Researcher: The target is 5-hydroxyisourate hydrolase, an enzyme of uric acid breakdown. The site spans several strands and their neighbouring loops, and the binder is a 69-residue minibinder.

Target sequence: MSRSHITTHVLDTGTGRPAVGVSARLDRQTPDGWQEVAEGTTDDDGRITSLGPEALEAGTYRIDFETGSYFAAANTETFFPSVSLIFELTDPAQHYHVPLLISPFAYSTYRGS

Starting binder: QITINFNASSPEIIDQLERIVEEHGRIADGLRSAVEDFIDDYRRNGGIDDETVVEIAKELFEVIERLLQ

The two are predicted to dock like this:
Amino acid sequence: MSRSHITTHVLDTGTGRPAVGVSARLDRQTPDGWQEVAEGTTDDDGRITSLGPEALEAGTYRIDFETGSYFAAANTETFFPSVSLIFELTDPAQHYHVPLLISPFAYSTYRGS
Amino acid sequence: QITINFNASSPEIIDQLERIVEEHGRIADGLRSAVEDFIDDYRRNGGIDDETVVEIAKELFEVIERLLQ
Repeated sequence: MSRSHITTHVLDTGTGRPAVGVSARLDRQTPDGWQEVAEGTTDDDGRITSLGPEALEAGTYRIDFETGSYFAAANTETFFPSVSLIFELTDPAQHYHVPLLISPFAYSTYRGS
Repeated sequence: QITINFNASSPEIIDQLERIVEEHGRIADGLRSAVEDFIDDYRRNGGIDDETVVEIAKELFEVIERLLQ
């Protein structure tokens, strides 16, 4: 089974469990603004492995995570209505894993592969 | 009690984090999976810098420590 060129994994660091059911949207930057590439939702492992095509062009991409809705469903107040990560896909031969560690008042990310 | 020496080199921090995950079967699969992703990402030629290793490893360790208490 193949995976999308961009993948992510969302961990809820407050609970220590995967963040299940987090919606995300992937966009690519164009001269006219952002163009939607894909939408996805984290699975029972907190992963999105099908977020757009298996091969993407080099460019600037954005993932918008609906983390506010995730915490709201858990009756948890958060500072962030959403988290938006903008990053460069510079080498289309590489895979890009863009994980997100979230808690109600902080988040972290790093570039994985 | 578990501990990690965060003044060590990045490979040593990663090795310590891996040992903790391997030695503690009580860590839930989802957390273990996130830690293993991070370790694997570091070891691939993806270029996680030393400051990021310290920052992410500390965050993951704090979660593990809370759950093992």

Modeller: Every structure and binding outcome here is computed, not measured. The binder meets the site mainly through its second and third helices. Each variant is compared with the template, the best design so far, from which it is made.

Researcher: What does mutating binder glycine 47 to histidine do? This loop residue has no steady target contact.

Modeller: Predicted affinity is essentially unchanged, so the template stays. The histidine rests against target Arg111, but binder Phe38 and Asp41 lose hydrogen bonds to target Tyr110, perhaps cancelling the gain.

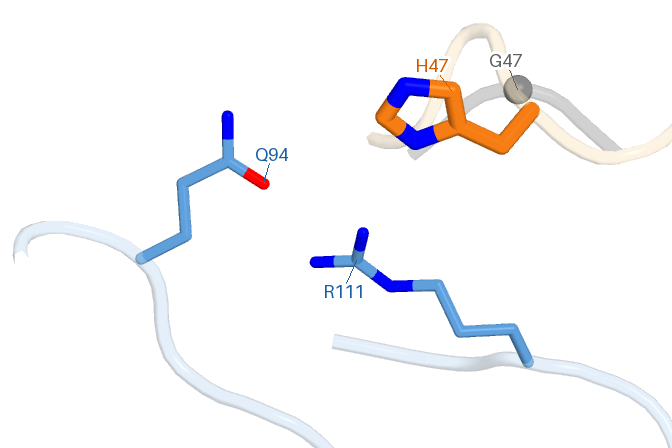
Glycine 47 to histidine near target Gln94 and Arg111, with the old residue gray, the new orange and the target's residues blue. In every panel, a dashed line is a polar contact in that particular model; some don't hold up in repeat predictions, and the text doesn't count them.

Researcher: And asparagine 45 to glycine with glutamate 59 to isoleucine? Binder Asn45, in a loop, has no lasting contact, while Glu59, in helix 3, lies against target Thr13 and Leu101 and hydrogen-bonds to Ser108.

Modeller: The pair comes out ahead in the prediction and becomes the template. Gly45 makes no steady contact, and Ile59 only grazes the glutamate's partners. The contacts don't explain the gain, and neither mutation can be credited alone.

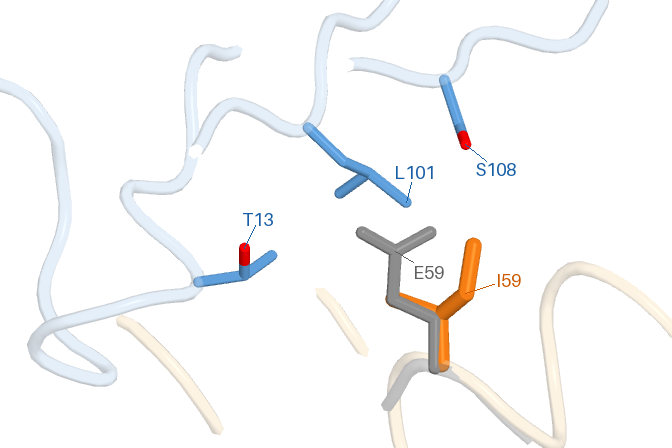
Glutamate 59 to isoleucine, with target Thr13, Leu101 and Ser108.

Researcher: Binder Phe38, in helix 2, packs against target Tyr110 and hydrogen-bonds to it through the backbone. What about phenylalanine 38 to asparagine?

Modeller: Predicted affinity decreases sharply, and the binder can't be placed reliably. A small polar amide probably cannot replace the ring's packing.

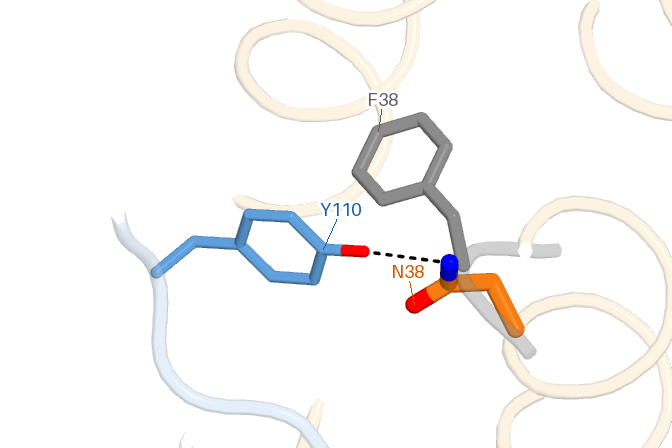
Phenylalanine 38 to asparagine, beside target Tyr110.

Researcher: And phenylalanine 38 to histidine, at that same contact?

Modeller: It also comes out far behind, with no trustworthy binding arrangement. Histidine is aromatic but smaller and more polar, suggesting that a ring alone is not enough.

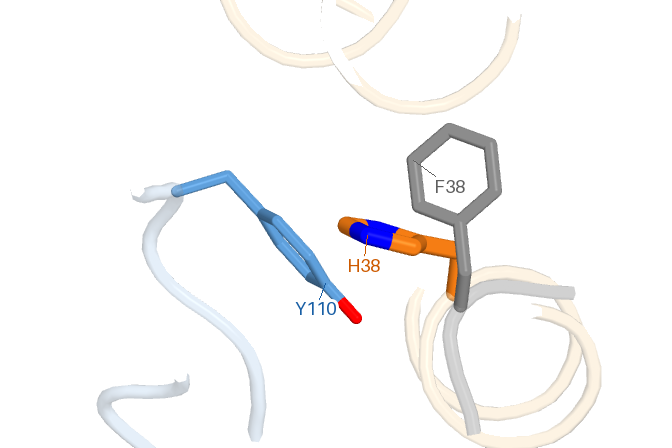
Phenylalanine 38 to histidine, laid onto the template's pose by target Tyr110.

Researcher: Binder Arg66, in helix 3, hydrogen-bonds to the backbone of target Thr13 and Gly14. How does arginine 66 to tyrosine fare?

Modeller: Predicted affinity decreases. The tyrosine merely brushes target Gly14. Arginine's flexible reach and multiple hydrogen-bond donors likely suit this loop better than a rigid ring.

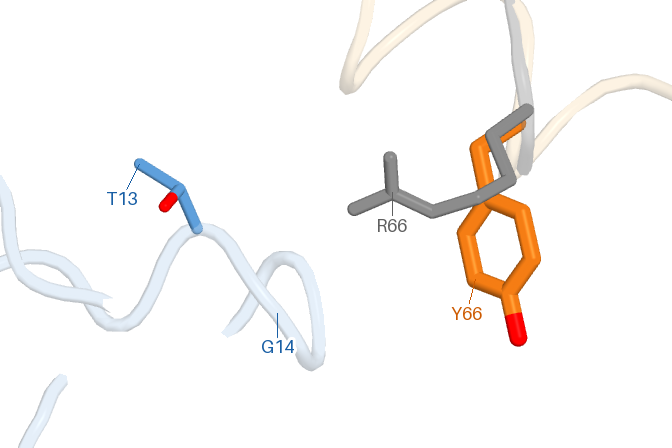
Arginine 66 to tyrosine, with target Thr13 and Gly14.

Researcher: Suppose phenylalanine 38 to tyrosine accompanies arginine 66 to tyrosine, changing the partners of both target Tyr110 and that loop?

Modeller: The prediction puts this variant far behind. Binder Tyr38 still meets target Tyr110, while Tyr66 skims target Gly14 and Thr15. The loss exceeds that from Tyr66 alone, so the added hydroxyl at 38 seems costly, at least in this pairing.

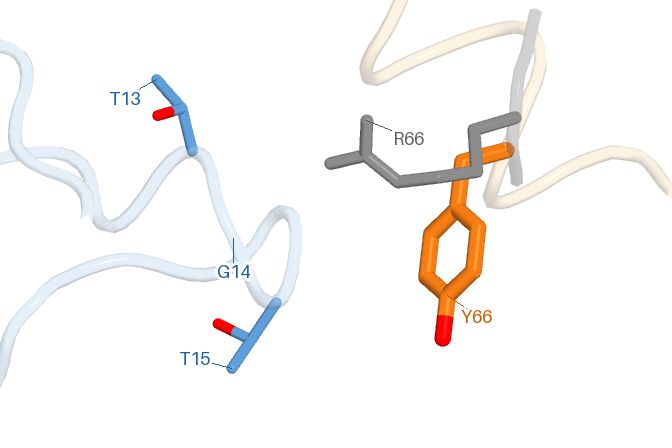
Arginine 66 to tyrosine in the paired variant, with target Thr13, Gly14 and Thr15.

Researcher: What about histidine 24 to asparagine, at a binder loop position without steady target contact?

Modeller: It comes out about level, and the template keeps His24. Asparagine doesn't engage the target either, which probably explains the indifference.

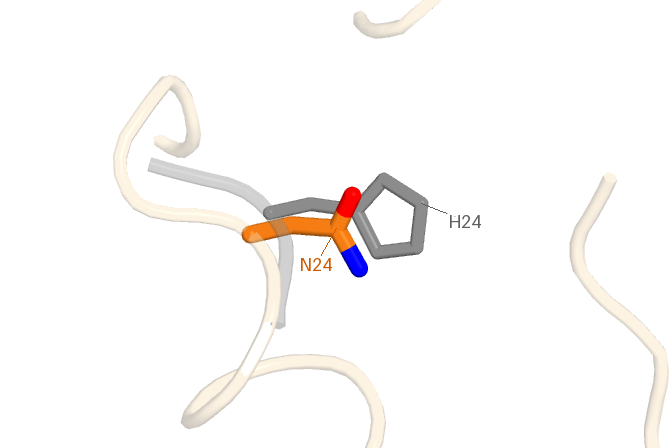
Histidine 24 to asparagine, with no target residue near enough to draw.

Researcher: Binder Ile56, in helix 3, sits against target Leu101 and Tyr110. What follows from isoleucine 56 to methionine?

Modeller: A decrease in predicted affinity. Methionine touches the same residues, so the contacts alone don't explain it. Branched, less flexible isoleucine may fit more snugly.

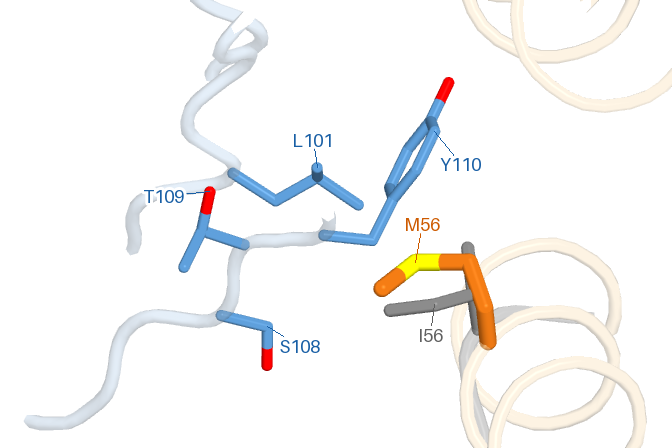
Isoleucine 56 to methionine, with target Leu101, Ser108, Thr109 and Tyr110.

Researcher: Binder Asp37, in helix 2, hydrogen-bonds to target His9 and forms a salt bridge with Arg47. What does aspartate 37 to glutamate do?

Modeller: Predicted affinity increases, making this the template. Glu37 keeps both interactions, adds a hydrogen bond to target His97 and packs against both histidines. Binder Ile59 also settles against target Thr13. The extra methylene plausibly lets the same charge reach more partners.

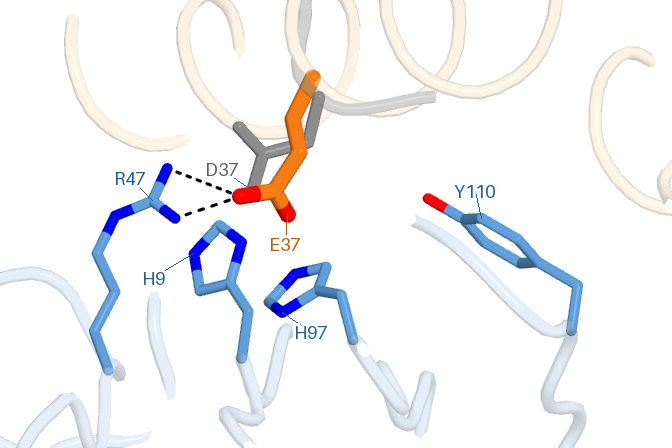
Aspartate 37 to glutamate, among target His9, Arg47, His97 and Tyr110.

Researcher: And glycine 30 to leucine? This helix 2 glycine lightly touches target Pro18.

Modeller: That comes out far behind in the prediction, although leucine presses against target Pro18 and Asp45. It may crowd the interface or shield the aspartate's charge from water. More contact need not help.

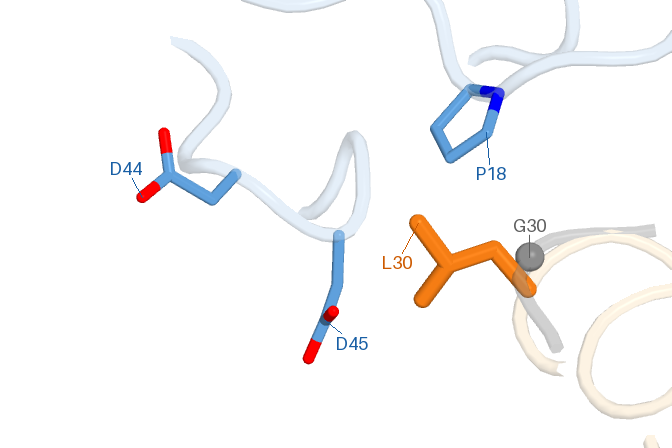
Glycine 30 to leucine, near target Pro18, Asp44 and Asp45.

Researcher: Binder Ile48 leans on target Tyr110 from a loop. What happens with isoleucine 48 to tyrosine?

Modeller: Modelled affinity decreases greatly, and the binder shifts. Tyr48 only grazes target Arg111, Gly112 and Ser113. Binder Ala28, Gly30 and Leu31 gain contacts with target Gly16, but Ala34 loses target Leu11 and Glu37 loses target His9. The larger ring apparently doesn't fit the original arrangement.

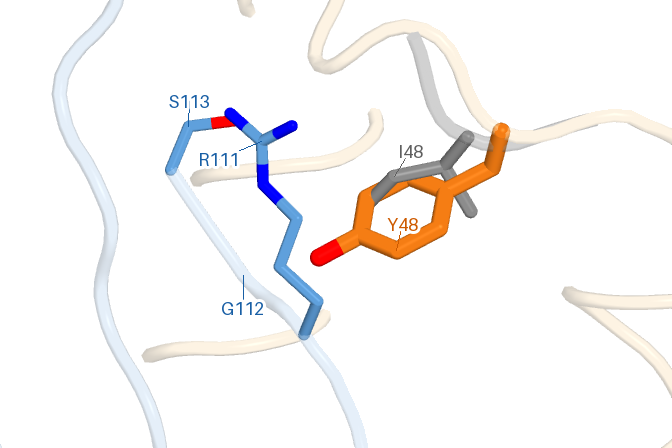
Isoleucine 48 to tyrosine by target Arg111, Gly112 and Ser113, with the old binder laid onto the new pose.

Researcher: What about isoleucine 56 to alanine, where the binder meets target Leu101 and Tyr110?

Modeller: The variant falls far behind, and no dependable pose emerges. Alanine probably leaves a hydrophobic gap. Together with methionine, it suggests that both bulk and shape matter here.

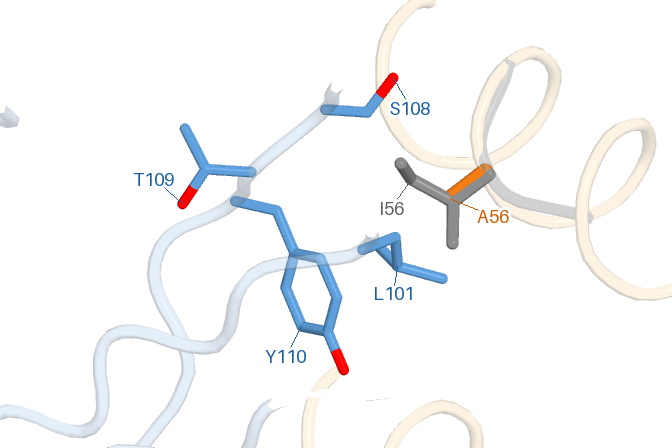
Isoleucine 56 to alanine, laid onto the template's pose near target Leu101 and Tyr110.

Researcher: Binder Ser33, in helix 2, hydrogen-bonds to target Arg47. How does serine 33 to aspartate compare?

Modeller: Predicted affinity holds about steady, so Ser33 stays. Aspartate forms a salt bridge with that arginine, and binder Glu55 gains a hydrogen bond to target Ser108. The cost of stripping water from the charges may offset these gains.

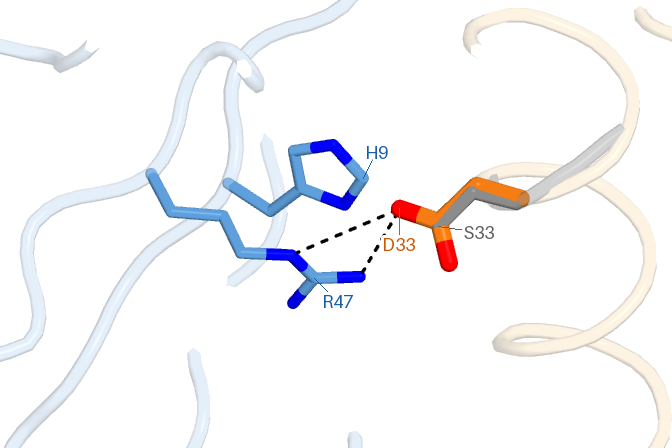
Serine 33 to aspartate, with target His9 and Arg47.

Researcher: And serine 33 to methionine, at that same hydrogen bond?

Modeller: There is a large decrease in predicted affinity. Methionine lies against target Asp45, and the bond to target Arg47 is gone. The position seems to need a polar partner for the arginine, which serine and aspartate both supply.

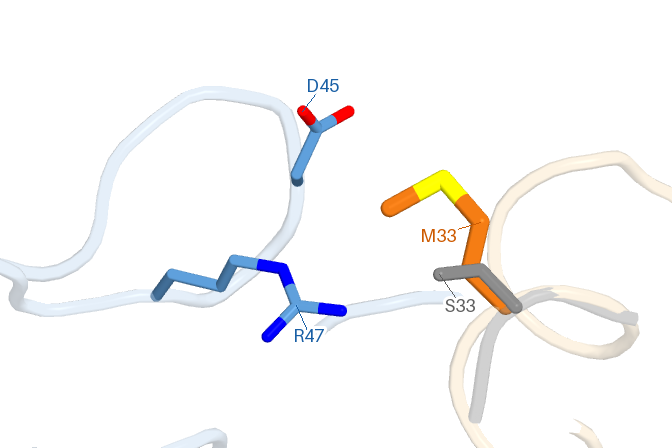
Serine 33 to methionine, with target Asp45 and Arg47.

Researcher: Binder Glu37 engages target His9, His97 and Arg47. What does glutamate 37 to arginine do?

Modeller: It comes out far behind, without a reliably placed complex. Reversing the charge likely repels target Arg47, which both acidic residues pair with.

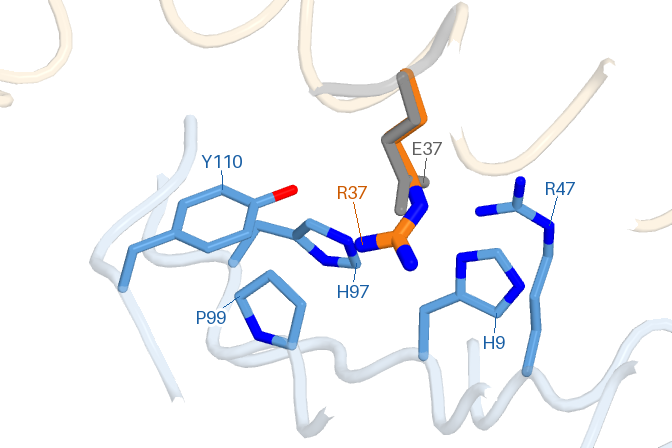
Glutamate 37 to arginine, laid onto the template's pose near target His9, Arg47 and His97.

Researcher: Binder Ala34, in helix 2, rests on target Leu11. What about alanine 34 to phenylalanine?

Modeller: This mutation comes out ahead in the prediction and joins the template. The ring keeps target Leu11 and reaches His9, Pro99 and Leu101, though binder Asp41 stops packing against target Tyr110. Phenylalanine probably fills a largely hydrophobic space that alanine leaves open.

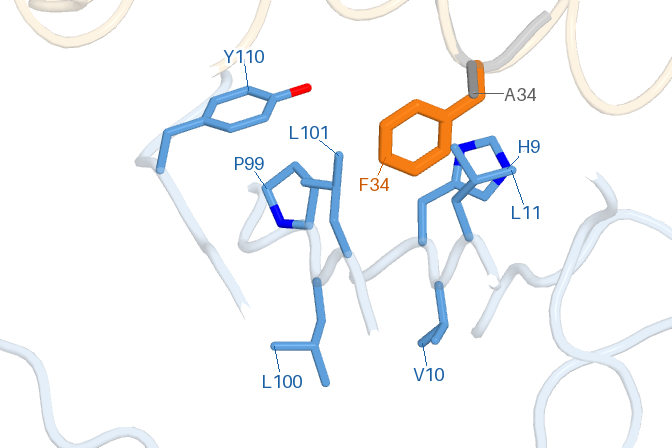
Alanine 34 to phenylalanine, among target His9, Leu11, Pro99 and Leu101.

Researcher: Which design is best overall?

Modeller: The one carrying alanine 34 to phenylalanine, aspartate 37 to glutamate, asparagine 45 to glycine and glutamate 59 to isoleucine. It comes out far ahead of the start in the prediction, with a confidently modelled interface.

Final binder: QITINFNASSPEIIDQLERIVEEHGRIADGLRSFVEEFIDDYRRGGGIDDETVVEIAKILFEVIERLLQ

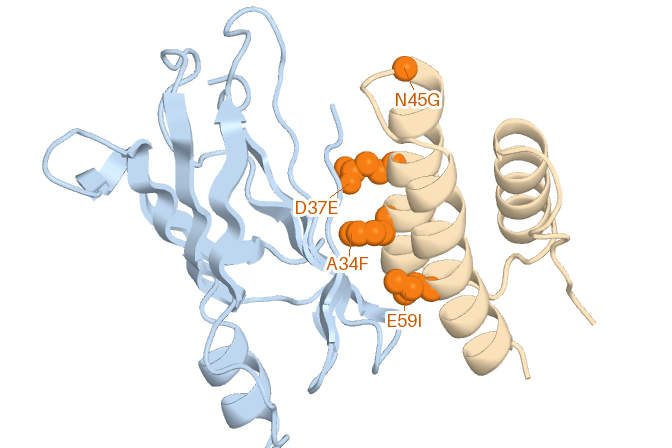
The final complex, with the target pale blue, the binder pale orange and side chains that differ from the start as orange spheres.

Researcher: What does this target want from a binder?

Modeller: The predictions favor a hydrophobic centre. Binder Phe34 covers the patch around target Leu11 and Pro99, with binder Leu31 alongside. Binder Phe38, Ile48 and Ile56 gather on target Tyr110, while binder Ile59 and Val63 meet target Thr13.

Around that centre, they favor matched polar groups on the binder: glutamate at 37 for target His9, His97 and Arg47, serine or aspartate at 33 for the same arginine, and arginine at 66 for the backbone of target Thr13 and Gly14. Binder Asp41 and Arg44 hydrogen-bond to target Ser113, though their importance is untested.

The predictions argue against positive charge at binder position 37, more polar replacements for Phe38, a smaller or more flexible residue at 56, tyrosine at 48 or 66, and hydrophobic bulk at 30 or 33.